# Reading a nanobody's contacts with an archaeal HEPN domain, one substitution at a time

The target is the HEPN domain-containing protein from Archaea; residues are numbered sequentially along each chain.

Target sequence: MDTSDIKLREVYILRDLSEYFRLREMLNEILSSYNVKSSLEILKKIERGELPEHPTYEDYLEAKSLEEDLKLLRESLKKQFEELI

Starting nanobody sequence: QVQLQESGGGLVQAGGSLTLSCAVSGLTYGSYVIGWFRQAPGKEREFVAAITWLSGTTYYTDSVKGRFTISRDNAKNTVFLQMNSLKPEDTAVYYCAAGRRLGGRTAGNPEKYEYWGQGTQVTVSS

Predicted starting complex, target first:
Amino acid sequence: MDTSDIKLREVYILRDLSEYFRLREMLNEILSSYNVKSSLEILKKIERGELPEHPTYEDYLEAKSLEEDLKLLRESLKKQFEELI
Amino acid sequence: QVQLQESGGGLVQAGGSLTLSCAVSGLTYGSYVIGWFRQAPGKEREFVAAITWLSGTTYYTDSVKGRFTISRDNAKNTVFLQMNSLKPEDTAVYYCAAGRRLGGRTAGNPEKYEYWGQGTQVTVSS
């Protein structure tokens, strides 16, 4: 198999890694704005009455979805690295 | 070019069901949210449901939770909105929209969606 196939695999890894870091940065912005370490902690603050449901719940949902997307990208990147090596 | 095409709207009696479809084409690489919004006459466009393109994480406005289900078929690039237990207050034009995740709140914020379909009418008779 030639150099162009190896280069294509590297392009896909770099693209996915770039997206991973971008999403991680977006998640960290939300979590730091609430001084928490996970989306679940945002939800608990709402349930305890420490924060108003609106608009805080929308940030919780955004953070939760970022956590799920990051989990999938992490798993995909791990697999891609294993196949490259 | 990104294009969104809704289908499946119509007239249904209260308590009935409909399934809306949104065919999505032309998305470039990236993390997207696909959402459904609705607009009743004389009212502001409101969020209904959304789904993330990658992980399939779902979001619902409170008034539709337990009645509506959003899902996707990535092989067909299609997003579905299953609407059960329909009420007259669900009557609206339903729009499919797509937004690249660029920061801030995406799912329920129409300003974050760059691409919009033409809309499909749903009418629920009492």

Every structure and effect described here is computed, not measured: plausible output from a structural model that no experiment has confirmed.

## R101K

Does R101K improve binding to the target?

Prediction: No, it makes binding much worse. The incumbent is still the starting design.

R101 sits in CDR3. Its side chain forms salt bridges with the target's E62 and D69, hydrogen-bonds S65 and rests against S65 and L66, while its backbone hydrogen-bonds R22. With K101, the model no longer settles on a trustworthy placement. Lysine keeps the positive charge, so charge alone is probably not enough; arginine can share more hydrogen bonds among several partners.

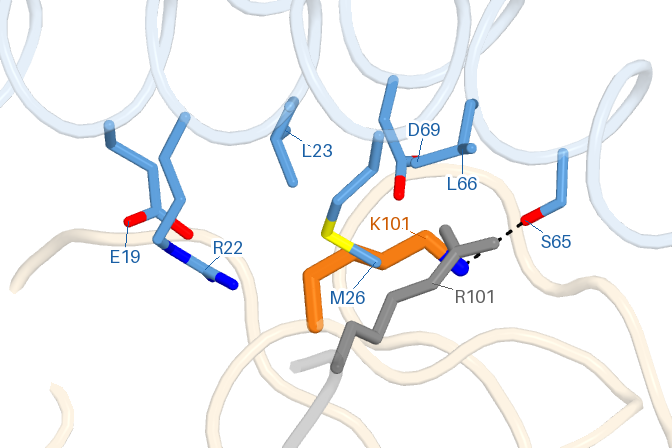
R101K beside the target's E62-side neighbours S65, L66 and D69, with the old side chain in gray, the new one in orange and target residues in blue. The close-ups each come from a single predicted structure, whose polar contacts are dashed; some don't hold up in repeat predictions, and the text doesn't count them.

## Y29E and R101N

Could you describe how the Y29E, R101N variant fares against the target compared with the incumbent?

Prediction: It fares far worse, and the incumbent stays.

Y29, in CDR1, only grazes the target's R15 and D16. R101 is the much busier residue, holding E62, D69, S65 and L66. Neither new side chain can be placed with confidence. Asparagine is shorter than arginine and uncharged, so it cannot replace the salt bridges, which probably contributes. The variant doesn't separate that from the effect of the new negative charge at 29.

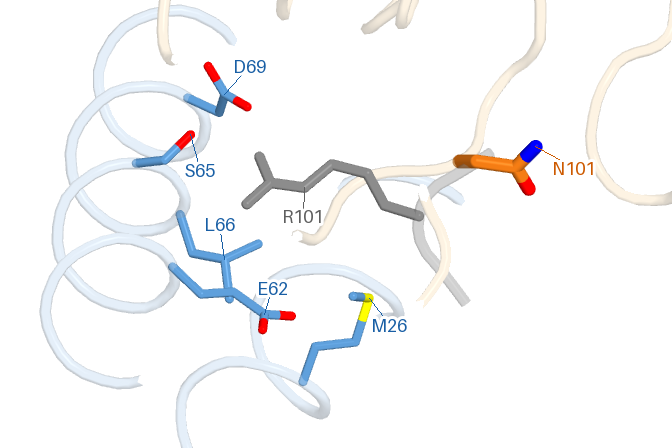
R101N near the target's E62, S65, L66 and D69.

## Y59H and R101F

Say we engineered Y59H and R101F into the binder. Gain, loss, or no real change in binding?

Prediction: Loss, and a large one. The starting design remains the incumbent.

Y59, in CDR2, lies against the target's L61 and hydrogen-bonds S65. R101 again brings its salt bridges to E62 and D69. The model finds no reliable arrangement for H59 or F101. Phenylalanine offers bulk but no charge, so it would leave those two acids unanswered. That is a likely part of the loss, though Y59H may share in it.

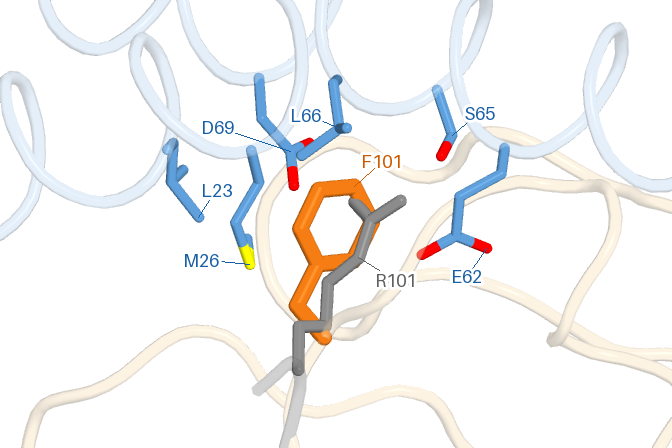
R101F laid onto the earlier design's pose, near the target's E62, S65, L66 and D69.

## S55F and R100L

Is the S55F, R100L variant going to bind the target worse?

Prediction: Yes, far worse. The incumbent is unchanged.

S55, in CDR2, touches the target's E68 and hydrogen-bonds D69 through both its side chain and its backbone. R100, in CDR3, forms a salt bridge with E19, despite sitting near the like-charged R22. Once both are replaced, no dependable pose emerges. Phenylalanine and leucine are nonpolar, so neither can renew the polar contacts it displaces. Which substitution costs more is unresolved.

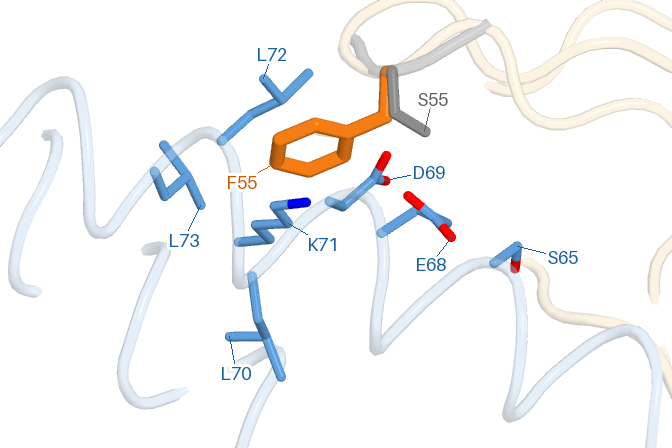
S55F laid onto the earlier design's pose, near the target's S65, E68, D69 and L72.

## Y59I and R105M

Hey, Y59I with R105M: good idea or bad idea for binding?

Prediction: Neither, really. Binding holds about steady, so the incumbent is kept.

Y59 gives up its contact with the target's L61 and its hydrogen bond to S65, and I59 finds no lasting partner. In CDR3, R105 loses its salt bridge with D59, while M105 rests against E62 instead. The pair together costs little, which suggests that the R105 salt bridge is not essential in this setting. An offsetting effect between the two substitutions can't be excluded.

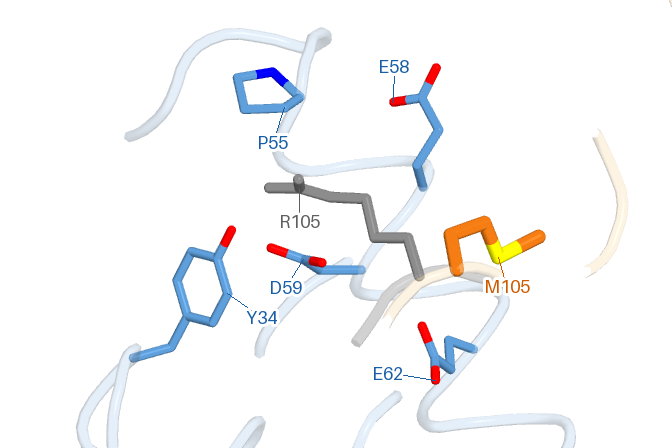
R105M near the target's D59 and E62.

## Y29F and Y32N

Does the Y29F, Y32N variant represent an improvement in binding to the target?

Prediction: Yes, an improvement. This variant becomes the incumbent, carrying F29 and N32.

Both positions are in CDR1, and their own contacts hardly explain the gain. F29 still just brushes the target's R15 and D16, as Y29 did, and residue 32 has no steady contact before or after. The changes appear elsewhere: T57 hydrogen-bonds S65, R100 now lies against R22, and the backbone of G104 hydrogen-bonds E62. A small shift in the binder may be responsible, but neither substitution can be credited alone.

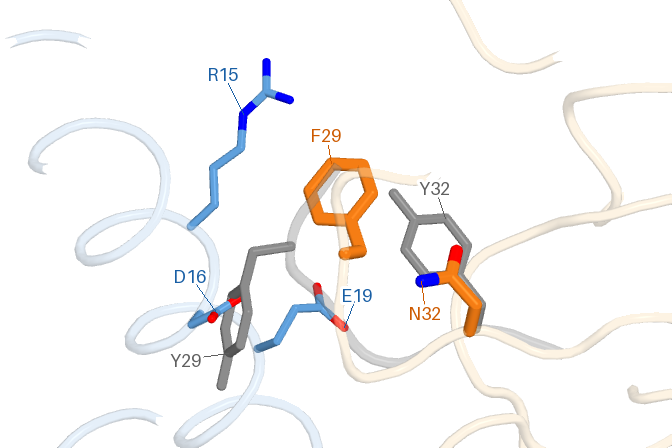
Y29F and Y32N, with the old binder laid onto the new pose, near the target's R15, D16 and E19.

## S31Y and Y59L

Does combining S31Y and Y59L improve binding to the target?

Prediction: No, it makes binding much worse. The F29, N32 design stays as the incumbent.

S31, in CDR1, hydrogen-bonds the target's E19 and sits against L23. Y59 now hydrogen-bonds E62 in the incumbent. The model has no firm placement for either replacement. Tyrosine is far larger than serine, so crowding at 31 is a reasonable suspicion, while leucine cannot make the hydrogen bond at 59. The two effects are not separated.

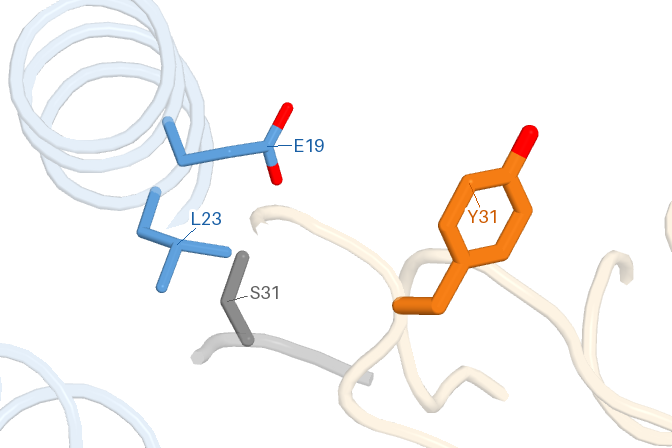
S31Y laid onto the earlier design's pose, near the target's E19 and L23.

## R101H

How does the R101H variant fare against the target compared with the incumbent?

Prediction: It fares far worse, so the incumbent is retained.

In the incumbent, R101 forms salt bridges with the target's E62 and D69, hydrogen-bonds S65 and lies against L23 and L66, with its backbone hydrogen-bonded to R22. H101 yields no convincing pose. Histidine is shorter and usually mostly uncharged at neutral pH, so it is probably a weak stand-in for arginine between two acids.

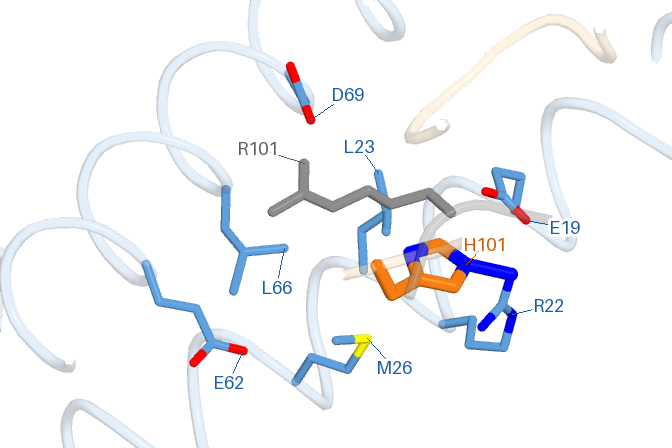
R101H near the target's R22, E62, L66 and D69.

## T28Y and S55K

Say we engineered T28Y and S55K into the binder. Gain, loss, or no real change in binding?

Prediction: Loss, again a large one. The incumbent does not change.

T28, in CDR1, rests against the target's Y12, and S55 hydrogen-bonds D69 through side chain and backbone. Neither Y28 nor K55 is placed with confidence. Lysine's positive charge might look attractive near the acidic E68 and D69, yet the prediction is poor. Both new side chains are much larger than the old ones, so a lack of room is one possible reason.

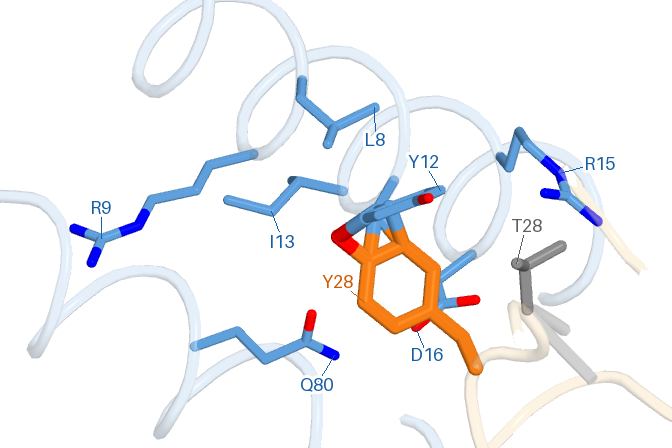
T28Y near the target's Y12, R15 and D16.

## F29L and L54H

Is the F29L, L54H variant going to bind the target worse?

Prediction: Yes, far worse. The incumbent holds its place.

F29 makes only a glancing contact with the target's R15 and D16. L54, in CDR2, is more engaged, resting against D69 and L73. The model cannot place L29 or H54 reliably. Histidine is more polar than leucine and probably suits the greasy side chain of L73 less well. Since F29L came along too, that remains a partial explanation.

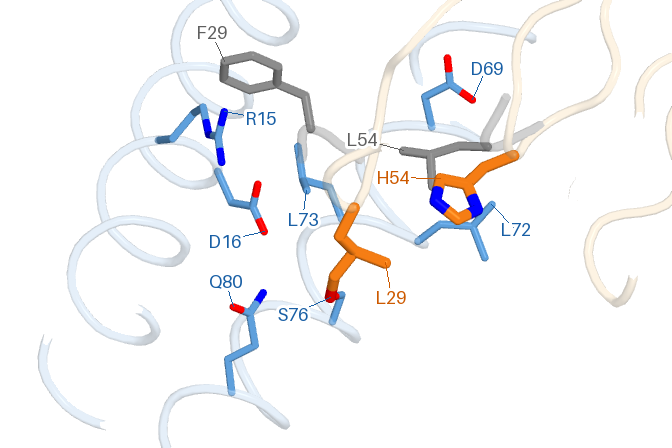
L54H and F29L, near the target's D69 and L73 and its R15 and D16.

## S55N

Hey, S55N: good idea or bad idea for binding?

Prediction: Good idea; affinity is expected to rise. N55 joins F29 and N32 in the new incumbent.

S55 hydrogen-bonds the target's D69 through both side chain and backbone. N55 keeps those links and adds side-chain hydrogen bonds to S65, including to its backbone, along with closer contact with E68 and D69. Here a single substitution changed, so the gain belongs to it. Asparagine is only modestly larger than serine and carries a polar amide, which likely lets it serve more partners at once.

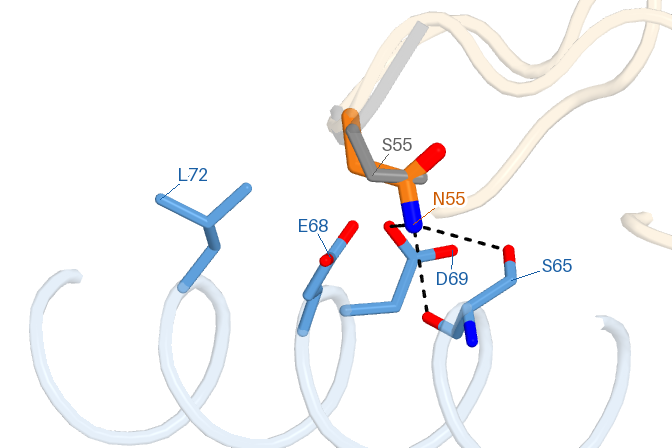
S55N near the target's S65, E68 and D69.

## Y59V and R100L

Does the Y59V, R100L variant represent an improvement in binding to the target?

Prediction: No, a severe regression. The N55 design stays in place.

Y59 hydrogen-bonds the target's E62. R100 pairs with E19 in a salt bridge and also lies along R22. After the double change, no pose earns confidence. Valine and leucine are both nonpolar and can supply neither the hydrogen bond nor the salt bridge, which probably matters, but the variant doesn't say how the loss divides between them.

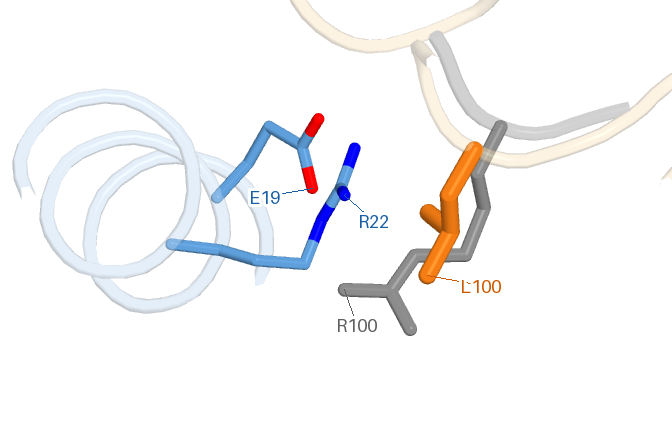
R100L near the target's E19 and R22.

## N55H

Does N55H improve binding to the target?

Prediction: No, it makes binding much worse. N55 is kept in the incumbent.

N55 hydrogen-bonds S65 and D69 on the target and sits against E68 and D69. With H55 the model loses its confident placement. Histidine is also polar, so polarity by itself does not satisfy this position. Its bulkier ring may not fit where the compact asparagine does.

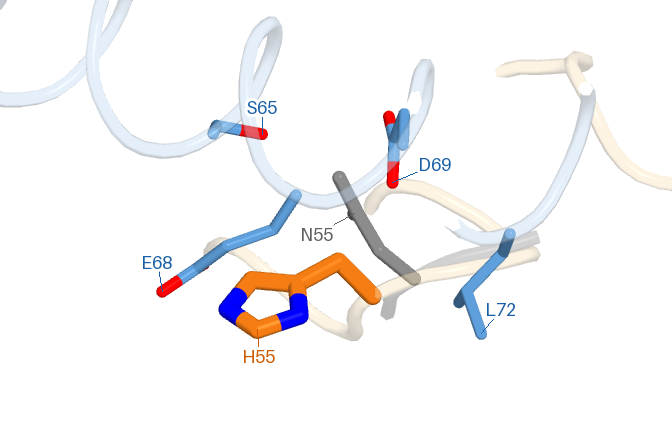
N55H near the target's S65, E68 and D69.

## Y59M and L102V

How does the Y59M, L102V variant compare with the incumbent against the target?

Prediction: It fares worse, plainly though not drastically. The incumbent stays.

Y59 gives up its hydrogen bond to the target's E62, and M59 finds no steady contact. In CDR3, L102 only skims M26 and E62, and V102 does the same. The missing hydrogen bond, which methionine's side chain is poorly suited to replace, is the clearest visible difference. It may explain part of the drop, but L102V could contribute.

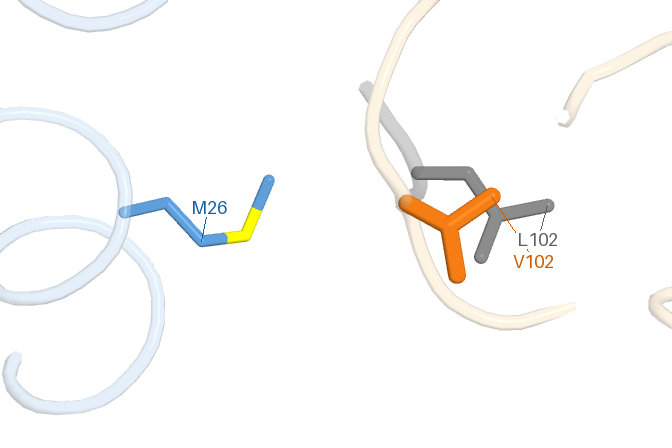
L102V near the target's M26.

## F29Y and T52L

Say we engineered F29Y and T52L into the binder. Gain, loss, or no real change in binding?

Prediction: Gain. The incumbent now carries Y29, N32, L52 and N55.

F29 rests against the target's R15, while Y29 touches it only lightly, so contact there shrinks. In CDR2, T52 has no steady partner, whereas L52 lightly meets S65 and D69. Leucine's larger side chain may help fill that space, but the contacts are too slight to account for the gain with certainty, and the two substitutions were not tested apart.

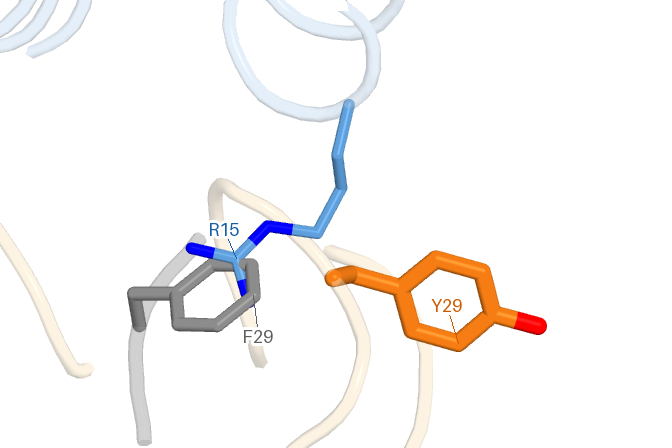
F29Y, with the old binder laid onto the new pose, near the target's R15.

## R101P

Is the R101P variant going to bind the target worse?

Prediction: Yes, far worse. R101 remains in the incumbent.

In this incumbent, R101 forms a salt bridge with the target's D69, hydrogen-bonds S65 and its backbone, and nestles against L23 and L66. Its own backbone hydrogen-bonds R22. P101 leaves the model without a credible pose. Proline's side chain is small and nonpolar, so it cannot supply the charge or the side-chain hydrogen bonds.

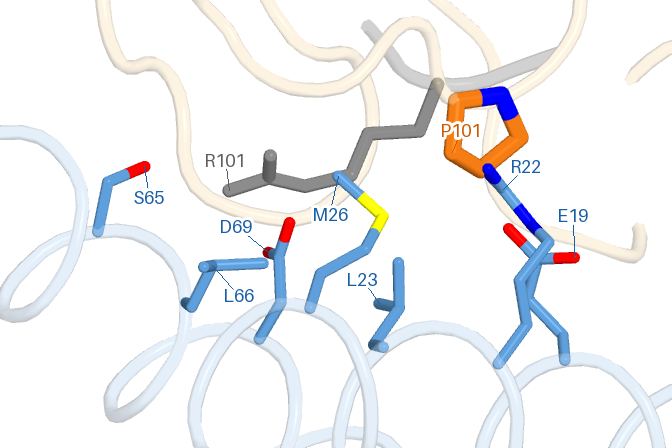
R101P laid onto the earlier design's pose, near the target's R22, S65, L66 and D69.

## R101Q

Hey, R101Q: good idea or bad idea for binding?

Prediction: Bad idea; binding drops sharply. The incumbent is unchanged.

The contacts at stake are the same: D69, S65, L23 and L66 for the side chain of R101, and R22 for its backbone. Q101 has no confidently predicted position. Glutamine can hydrogen-bond but has no charge to pair with D69, and it is shorter than arginine. Polarity without charge seems insufficient here.

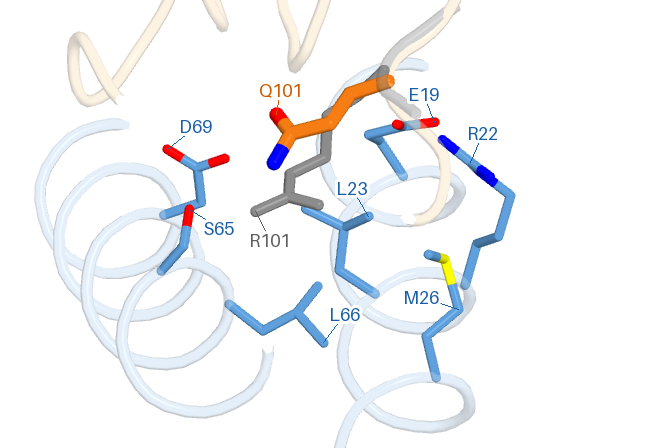
R101Q laid onto the earlier design's pose, near the target's R22, S65, L66 and D69.

## L52N and N55L

Does the L52N, N55L variant represent an improvement in binding to the target?

Prediction: No, a large regression. L52 and N55 both stay in the incumbent.

L52 makes light contact with the target's S65 and D69. N55 carries more, with hydrogen bonds to both of those residues and close contact with E68. The model finds no secure pose for the pair. Leucine at 55 cannot make asparagine's side-chain hydrogen bonds, a likely contributor, although L52N may add to the loss.

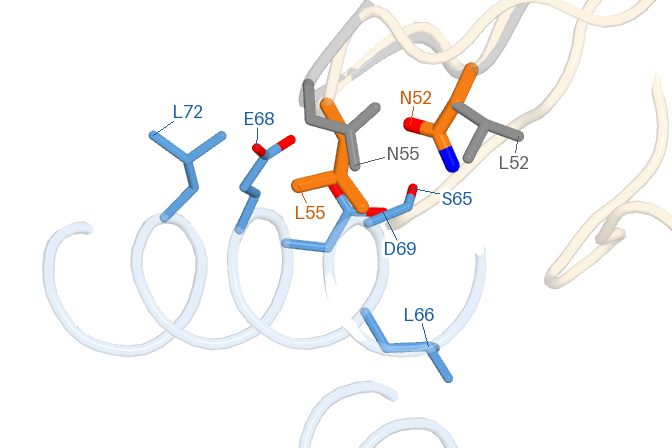
N55L and L52N laid onto the earlier design's pose, near the target's S65, E68 and D69.

## Y59N

Does Y59N improve binding to the target?

Prediction: No, it makes binding much worse. The incumbent is retained.

Y59 now only skims the target's S65, and N59 has no steady contact at all. Nearby, T57 loses its contact against S65 while R101 gains one. These are small changes for so large a predicted drop, and the contacts do not explain it. Asparagine does lack tyrosine's large aromatic ring, but how that would matter here is unclear.

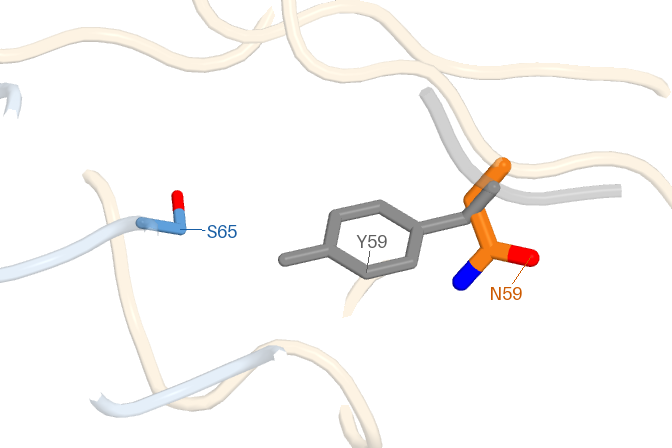
Y59N near the target's S65.

## The final design

The overall best is the incumbent with Y29, N32, L52 and N55. Position 29 has returned to its original tyrosine, so the design differs from the start by Y32N, T52L and S55N. It is predicted to bind far better than the start, with a confidently modelled interface.

Final nanobody sequence: QVQLQESGGGLVQAGGSLTLSCAVSGLTYGSNVIGWFRQAPGKEREFVAAILWLNGTTYYTDSVKGRFTISRDNAKNTVFLQMNSLKPEDTAVYYCAAGRRLGGRTAGNPEKYEYWGQGTQVTVSS

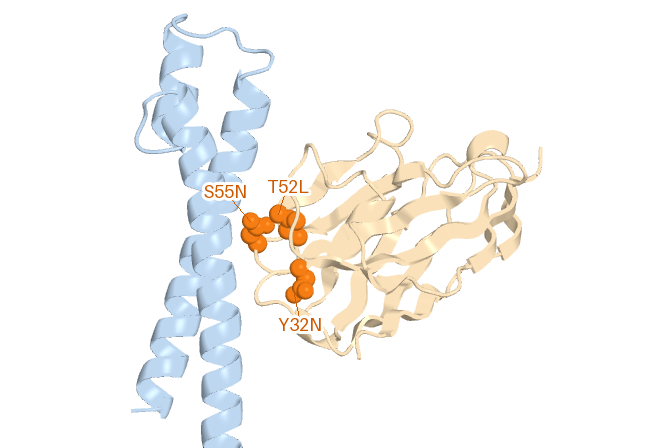
The whole final complex, with the target in pale blue, the binder in pale orange and the side chains that differ from the start as orange spheres.

## What this target wants from a binder

The predictions favor a polar, charge-matched CDR3 and a compact, polar contact in CDR2, set against the target's helical residues from E19 to L23 and from D59 to L73.

Position 101 is the most demanding. Keep arginine: lysine, histidine, glutamine and proline each fail alone, and asparagine and phenylalanine fail in company. The site appears to want charge, reach and hydrogen bonding together, near S65 and D69.

Position 55 favors a small polar side chain, asparagine above serine. Histidine fails alone; phenylalanine, lysine and leucine appear only in losing pairs. Avoid bulk, and don't assume a positive charge will help beside E68 and D69.

At 100, arginine's salt bridge with E19 looks worth keeping, though leucine was only tried alongside other changes. The same caution applies to small, polar S31 near E19 and to greasy L54 near L73.

Tyrosine is the safest choice at 59. Asparagine there fails alone, yet isoleucine was tolerated alongside R105M, so its role is not settled. That same pair hints that R105's salt bridge with D59 can be spared.

Finally, N32 and L52 came in with winning pairs while making little or no direct contact. They are reasonable to keep, but their individual worth remains unknown.